Student: The target is a three-helix bundle dimerization domain-containing protein from Rhodococcus, possibly just one domain of it: MTDNVPITARVPRRPPGEDEMLQIELVVARLVACFPAVASTDIDIAVRTAEKRFADAKIRAFVPLLIERAARRDLGDGFHAPRTERA

The starting binder is a nanobody, numbered sequentially along its chain: QVQLVESGGGLVQAGGSLRLSCAASGRTSSIVRMGWFRQAPGKERDIVAAIGAYTGRTYYADSVKGRFTISRDNAKNTVYLQMNSLKPEDTAVYYCNAITYDPRTDLTYDSWGQGTQVTVSS

Co-folded model of the target and the binder:
């Protein structure tokens, strides 16, 4: 594989904080694709809201998956942004 | 799919500053993260800093925290690395990286620039 080839190979281990950041970006990207009628900023808010539920989790490897499931449920239930009412 | 062009490298004395730029073109809407890696001779390529395209969250390697700042100009699809208080240990080739995501396949891809040399002299 070249550096510009679009394929993910198993990569060297990333620092845990950097990997979690990437996984959160991917959660947002997946939810944007699943909820095209929802603004991406509202999707980011839903993800951040779900993230608070897992802030103290000791085992971090599953946290992005748990955030995604919680945010997906909230978005499917007609999510309200924490600072604004649904329009 | 995404092409990356770095600039801003060069020779600087210890304690000095440089600003690296990385302009992205192509399918830039698929970018989920941009960042900078560096590779010194005989060493592996290591992350320096990264910024999330959706959230704007940043990551810094411990060795550069407080000295380097990553930022993004969305209008230009460009990320910058402001490097202050440079040390000889920062001498390396700096590579821009973009991670793109395809929701149809659920795959991510790395794209890399050609690299720009940063040399910090005593």

Where does it sit?

Tutor: Mainly along the target helix running through E18, M21, L22, E25, L26, A29 and R30, reaching R48 and E51 on another helix and the loop around R14 and P15. All structures and binding effects here are computed, with none measured. Each candidate is compared with the parent sequence, the best binder so far.

Student: What happens with R57W, I99V and Y101D?

Tutor: Predicted affinity decreases sharply. In CDR2, W57 lies against target I24, R48 and E51 but lacks arginine's salt bridge to E51. In CDR3, V99 still meets target L22, while D101 keeps only L26 of tyrosine's partners, losing A29 and R30. Either loss could matter.

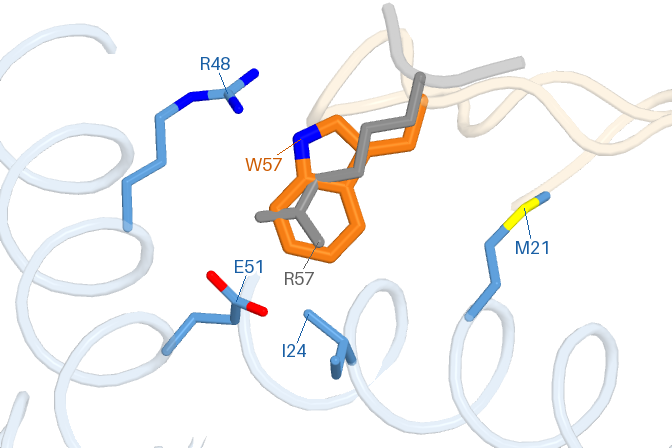
R57W near target M21, I24, R48 and E51, with the old side chain gray, the new orange and target residues blue. The close-ups each come from a single predicted structure, whose polar contacts are dashed; only those that persist from model to model count as bonds in the text.

Student: And G52S, D106G and Y109F?

Tutor: Computed binding goes down. S52 adds a hydrogen bond to target E25, but binder A53 and T55 lose their backbone bonds to it, so a side chain here may disturb CDR2's fit. G106 gives up a salt bridge to target R30, and F109 loses tyrosine's contact with target P6.

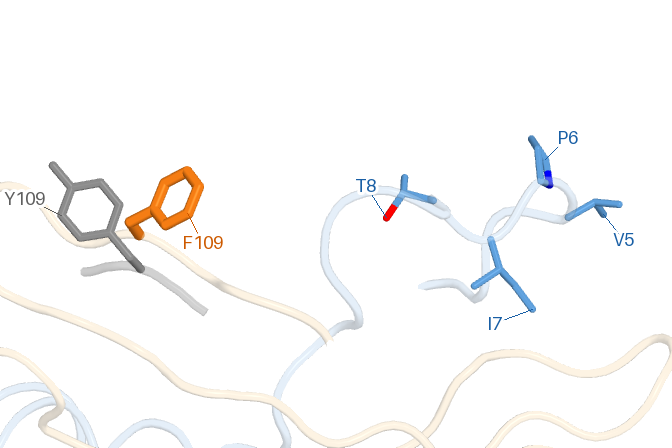
Y109F beside target V5, P6, I7 and T8.

Student: How about V32Y, G52D, R57N and I99L?

Tutor: This is a far poorer predicted binder, with no reliable placement on the target. In the parent sequence, G52 lies near target E25, so aspartate might be repelled. Tyrosine might also crowd target L26, which CDR1's V32 normally touches.

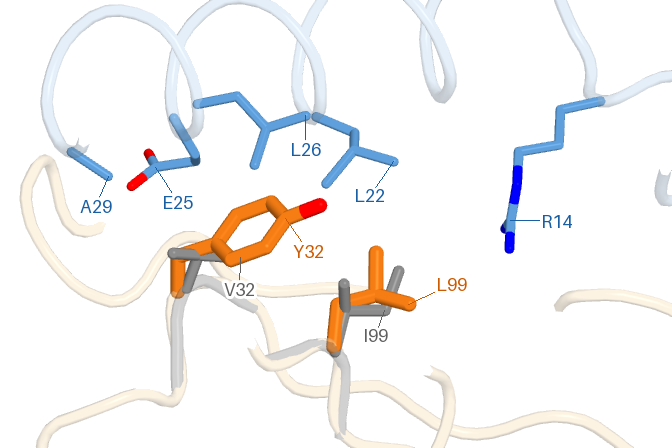
V32Y and I99L overlaid on the parent's pose, near target L22, E25 and L26.

Student: What do Y54R, T58D and Y101T do?

Tutor: Predicted binding is reduced. R54 gains a salt bridge to target D44 and hydrogen bonds to S40, but leaves target A29 and V32. T101 retains only target L26, and D58 loses a faint contact with target M21. The new polar bonds apparently cannot offset the lost aromatic packing.

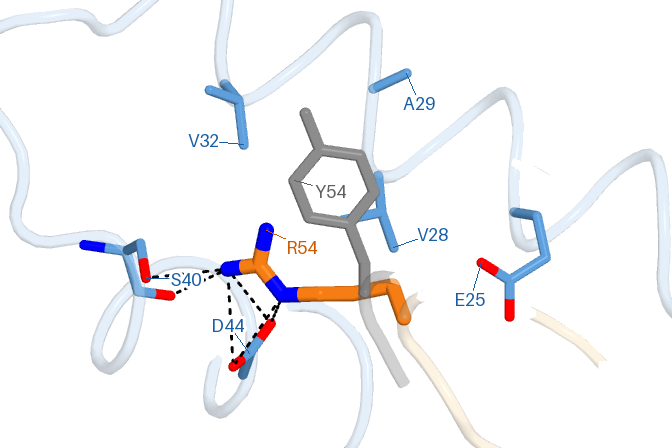
Y54R among target V28, A29, V32, S40 and D44.

Student: What about G52K, Y54L, T55E and Y59S?

Tutor: Computed binding goes down steeply, and no dependable complex emerges. These CDR2 changes remove aromatic rings from the interface, put a long chain where glycine was, and set a negative charge beside target E25. Any of them could contribute.

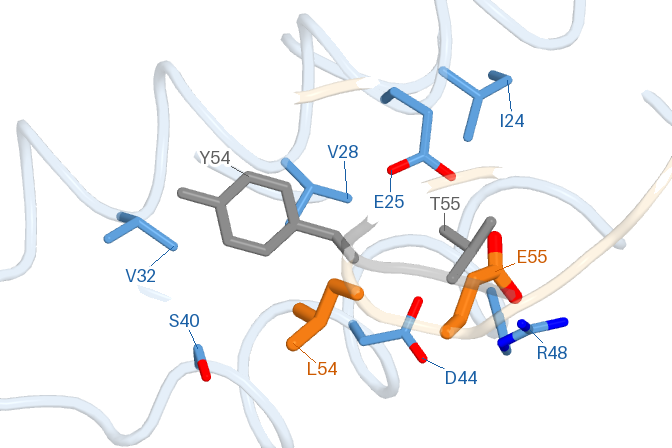
Y54L and T55E overlaid on the parent's pose, near target E25, V28 and R48.

Student: Suppose we take G52Q, T58L, I99W and Y101E.

Tutor: Predicted affinity is much lower, and the binder's position is uncertain. Tryptophan may be too bulky for isoleucine's place against target L22, and glutamate seems a weak substitute for tyrosine over target L26 and A29.

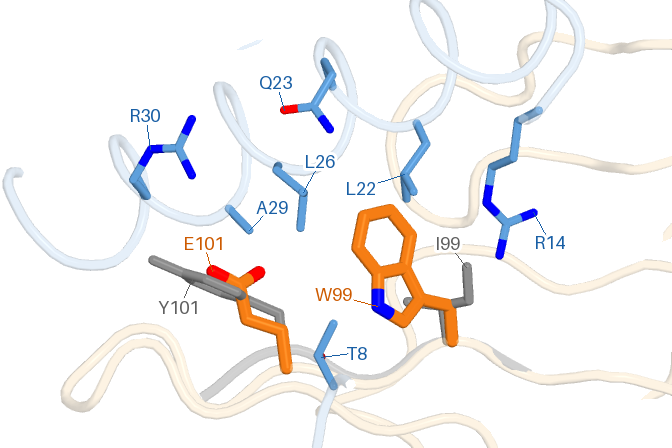
Y101E and I99W overlaid on the parent's pose, near target L22, L26, A29 and R30.

Student: How does the candidate with V32F, T58G, Y101V and D106W fare?

Tutor: Predicted binding is greatly reduced, and the nanobody shifts. F32 spreads from target L26 onto L22 and E25, and W106 trades the R30 salt bridge for packing against target A29, R30 and A33. But V101 only grazes L26, so extra bulk elsewhere does not seem to replace tyrosine.

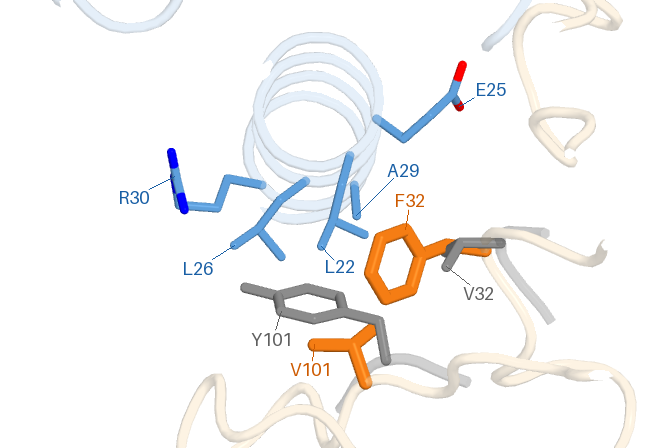
V32F and Y101V against target L22, E25, L26, A29 and R30.

Student: And R33V, A53F, T105R and T108L?

Tutor: Predicted binding is essentially unchanged, so the parent sequence stays. In CDR1, V33 loses arginine's salt bridge to target E18, but escapes the like charge of target R14 and nestles against M21, L22 and E25. F53 keeps the backbone bond to E25, and L108 adds target I7. Gains and losses may cancel.

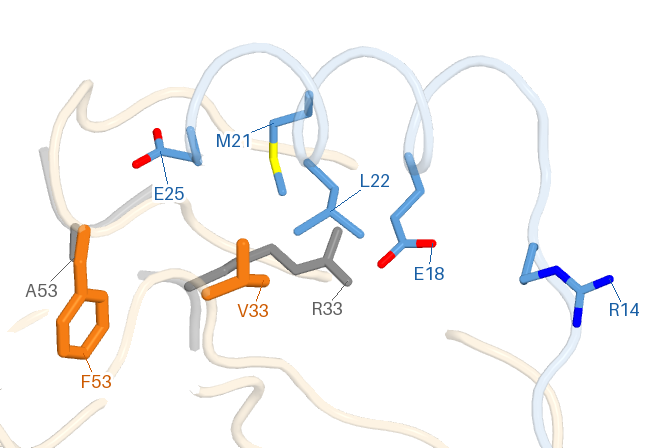
R33V and A53F near target R14, E18, M21, L22 and E25.

Student: What comes of Y59W, T105R, L107V and T108I?

Tutor: Predicted affinity increases, and this becomes the parent sequence. W59 keeps tyrosine's contacts with target P15, G17 and E18, and its larger ring reaches M21. I108 offers target L26 a greasier partner than threonine, while R105 and V107 make no lasting contact. Binder Y101 also gains a hydrogen bond to target R30. Better nonpolar coverage is a plausible cause, though no change is isolated.

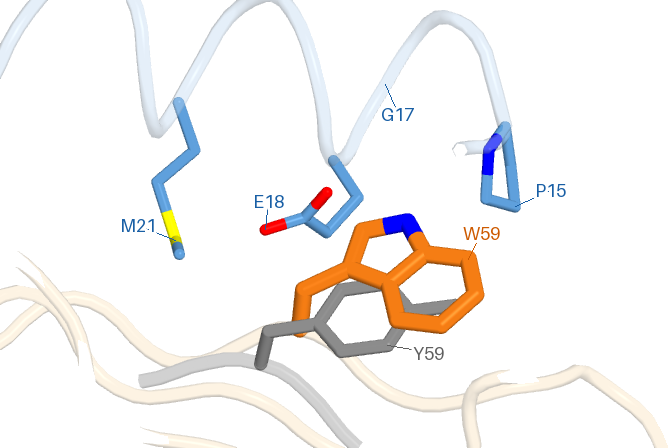
Y59W against target P15, G17, E18 and M21.

Student: What about T55L, P103I and D106G?

Tutor: Computed binding goes up, and all three changes carry forward. L55 loses threonine's side-chain hydrogen bond to target E25 but keeps the backbone one, and extends to V28, D44 and R48, apparently filling space between the helices. I103 touches target A29 instead of R30 and A33. G106 drops the R30 salt bridge, which thus appears dispensable.

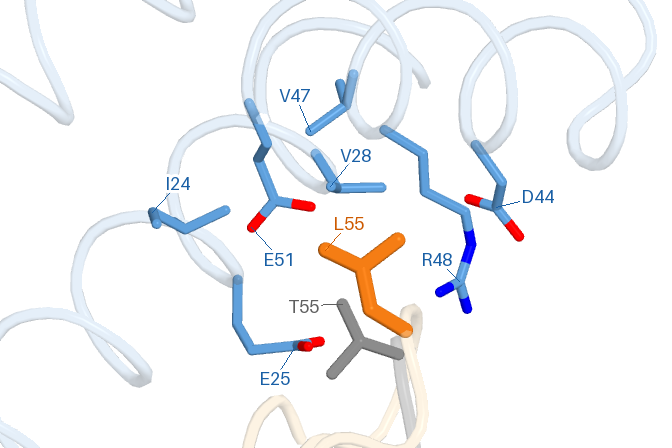
T55L among target E25, V28, D44, V47 and R48.

Student: Now G52A, L55A and I108F?

Tutor: Predicted affinity is far lower, and the binding position moves. A55 touches only target D44, without leucine's other packing or its backbone bonds to E25 and R48. A52 now presses on target E25, and F108 still meets L26. Shrinking 55 while enlarging 52 may unseat CDR2.

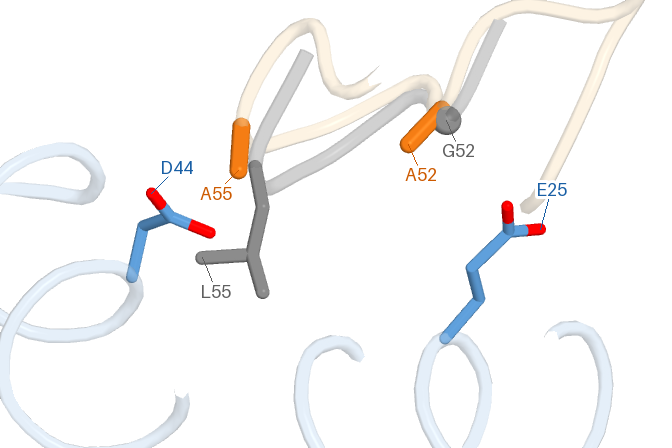
L55A and G52A near target E25 and D44, with the parent overlaid on the new pose.

Student: What do R33V, R57H and I99V give?

Tutor: A better predicted binder, which becomes the parent sequence. V33 again exchanges the salt bridge to target E18 for contact with M21, L22 and E25, a largely nonpolar patch that should suit valine. H57 keeps target M21 and replaces the E51 salt bridge with a hydrogen bond. V99 stays on target L22, and binder D110 regains a salt bridge to target R14. R33V and I99V both appeared in discarded candidates, so the accompanying changes seem to matter.

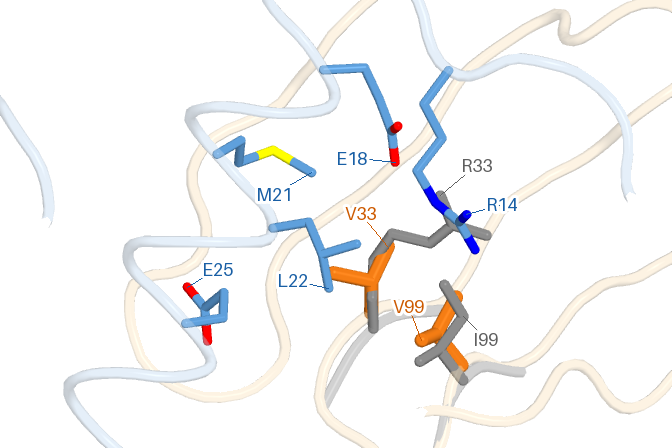
R33V and I99V near target R14, E18, M21, L22 and E25.

Student: How about L55H, G56Y and T58W?

Tutor: Predicted affinity decreases markedly. H55 adds hydrogen bonds to target D44 and E51 but stops packing against E25, and binder H57 loses its packing with E51. Y56 and W58 only brush the target. The contacts do not readily explain so large a drop.

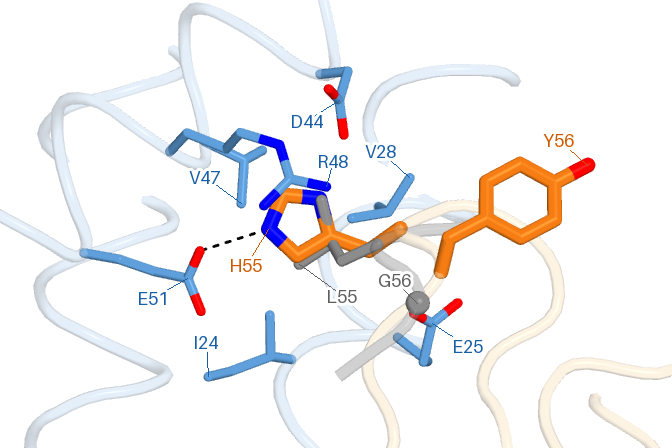
L55H and G56Y near target E25, V28, D44, R48 and E51.

Student: And I51L, L55I, T58A and Y101G?

Tutor: This is a poorer predicted binder. I55 keeps leucine's contacts, and positions 51 and 58 still just skim target M21. G101 loses tyrosine's packing along target L26, A29 and R30 and its hydrogen bond to R30, the likeliest cost. Binder A53 also loses its bond to target E25.

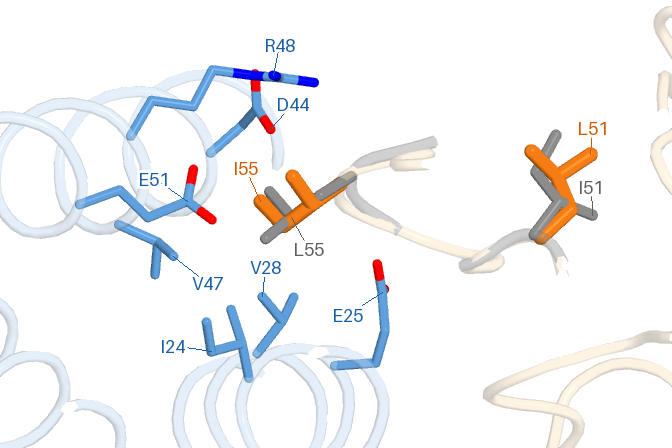
L55I and I51L, shown with target E25, V28, V47 and R48.

Student: What happens with Y54T, Y101R, I108G and D110E?

Tutor: Computed binding goes down a long way. T54 keeps target V28 but loses A29, and R101 touches only the like-charged target R30. G108 leaves target L26 for a backbone bond with I7, while E110 moves its salt bridge from target R14 to R10. Uncovering L26 and A29 probably hurts.

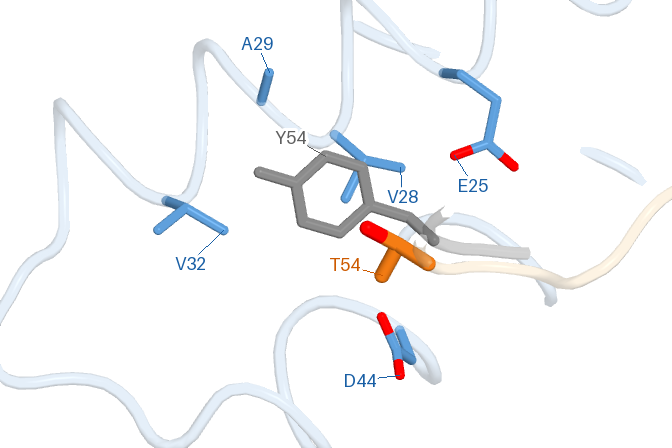
Y54T near target E25, V28, A29 and V32.

Student: What about V33A, G52D and Y54F?

Tutor: Predicted binding is severely reduced, leaving no trustworthy arrangement to inspect. Alanine would cover less of target M21 and L22, and aspartate again brings a negative charge near E25. F54 lacks only a hydroxyl, but its own effect cannot be separated.

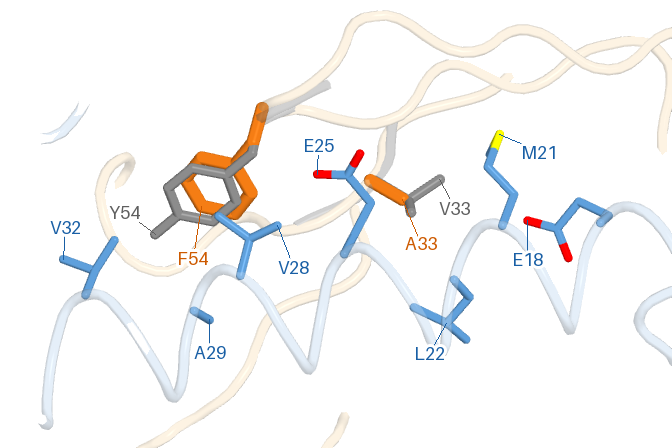
Y54F and V33A overlaid on the parent's pose, near target M21, L22, E25 and V28.

Student: And Y54H, L55D and Y101L?

Tutor: Predicted affinity is much lower, with no convincing docking. Aspartate would replace leucine's packing against target V28 and V47 with a charge near the acidic E25 and D44. Both tyrosines that flank target A29 are gone too.

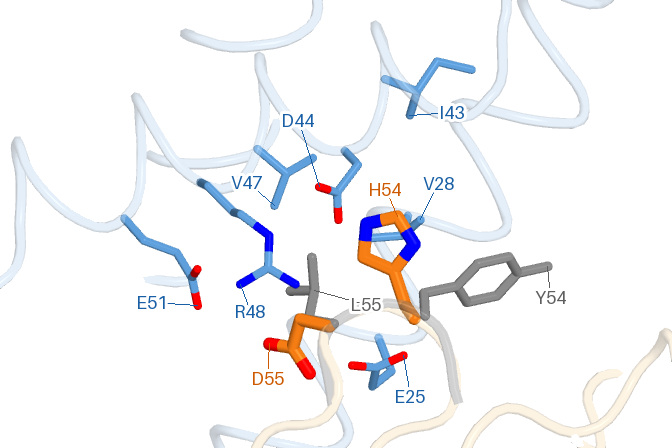
L55D and Y54H overlaid on the parent's pose, near target E25, V28, D44 and V47.

Student: How do V32H, H57I, V99D and I108Y turn out?

Tutor: The candidate is a much poorer predicted binder and finds no well-defined position. Polar groups arrive where aliphatic side chains met target L22 and L26, and isoleucine cannot make histidine's hydrogen bond to target E51. Both effects are plausible costs.

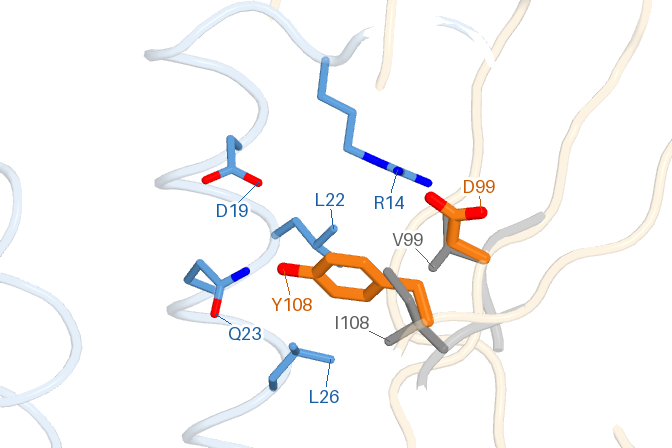
I108Y and V99D overlaid on the parent's pose, near target D19, L22 and L26.

Student: Which design is best overall?

Tutor: The one combining R33V, T55L, R57H, Y59W, I99V, P103I, T105R, D106G, L107V and T108I. Its predicted affinity is far higher than the starting binder's, and its interface is confidently modelled: QVQLVESGGGLVQAGGSLRLSCAASGRTSSIVVMGWFRQAPGKERDIVAAIGAYLGHTWYADSVKGRFTISRDNAKNTVYLQMNSLKPEDTAVYYCNAVTYDIRRGVIYDSWGQGTQVTVSS

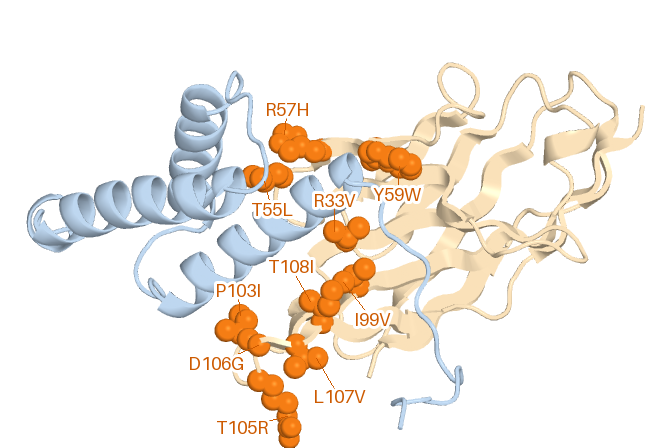
The final complex, with the target pale blue, the binder pale orange and changed side chains as orange spheres.

Student: So what does this target want from a binder?

Tutor: The predictions favor nonpolar coverage of its central helix, though changes always came in groups, so individual roles are inferred. Aliphatic binder residues V32, V33, V99 and I108 cover target M21, L22 and L26. Binder Y54 covers V28 and A29, Y101 spans L26 to R30, and W59 lies over P15 to E18. Leucine at binder 55 fits between target V28, V47 and R48.

The favored polar contacts are backbone hydrogen bonds from binder 53 to 55 to target E25, and side-chain links from binder H57 to target E51, Y101 to R30, and D110 to R14.

The predictions argue against any side chain at binder 52, replacing either Y54 or Y101, rings at 32 or 108, and acidic residues at 55 or 99. They also discourage trading nonpolar packing for extra hydrogen bonds or salt bridges.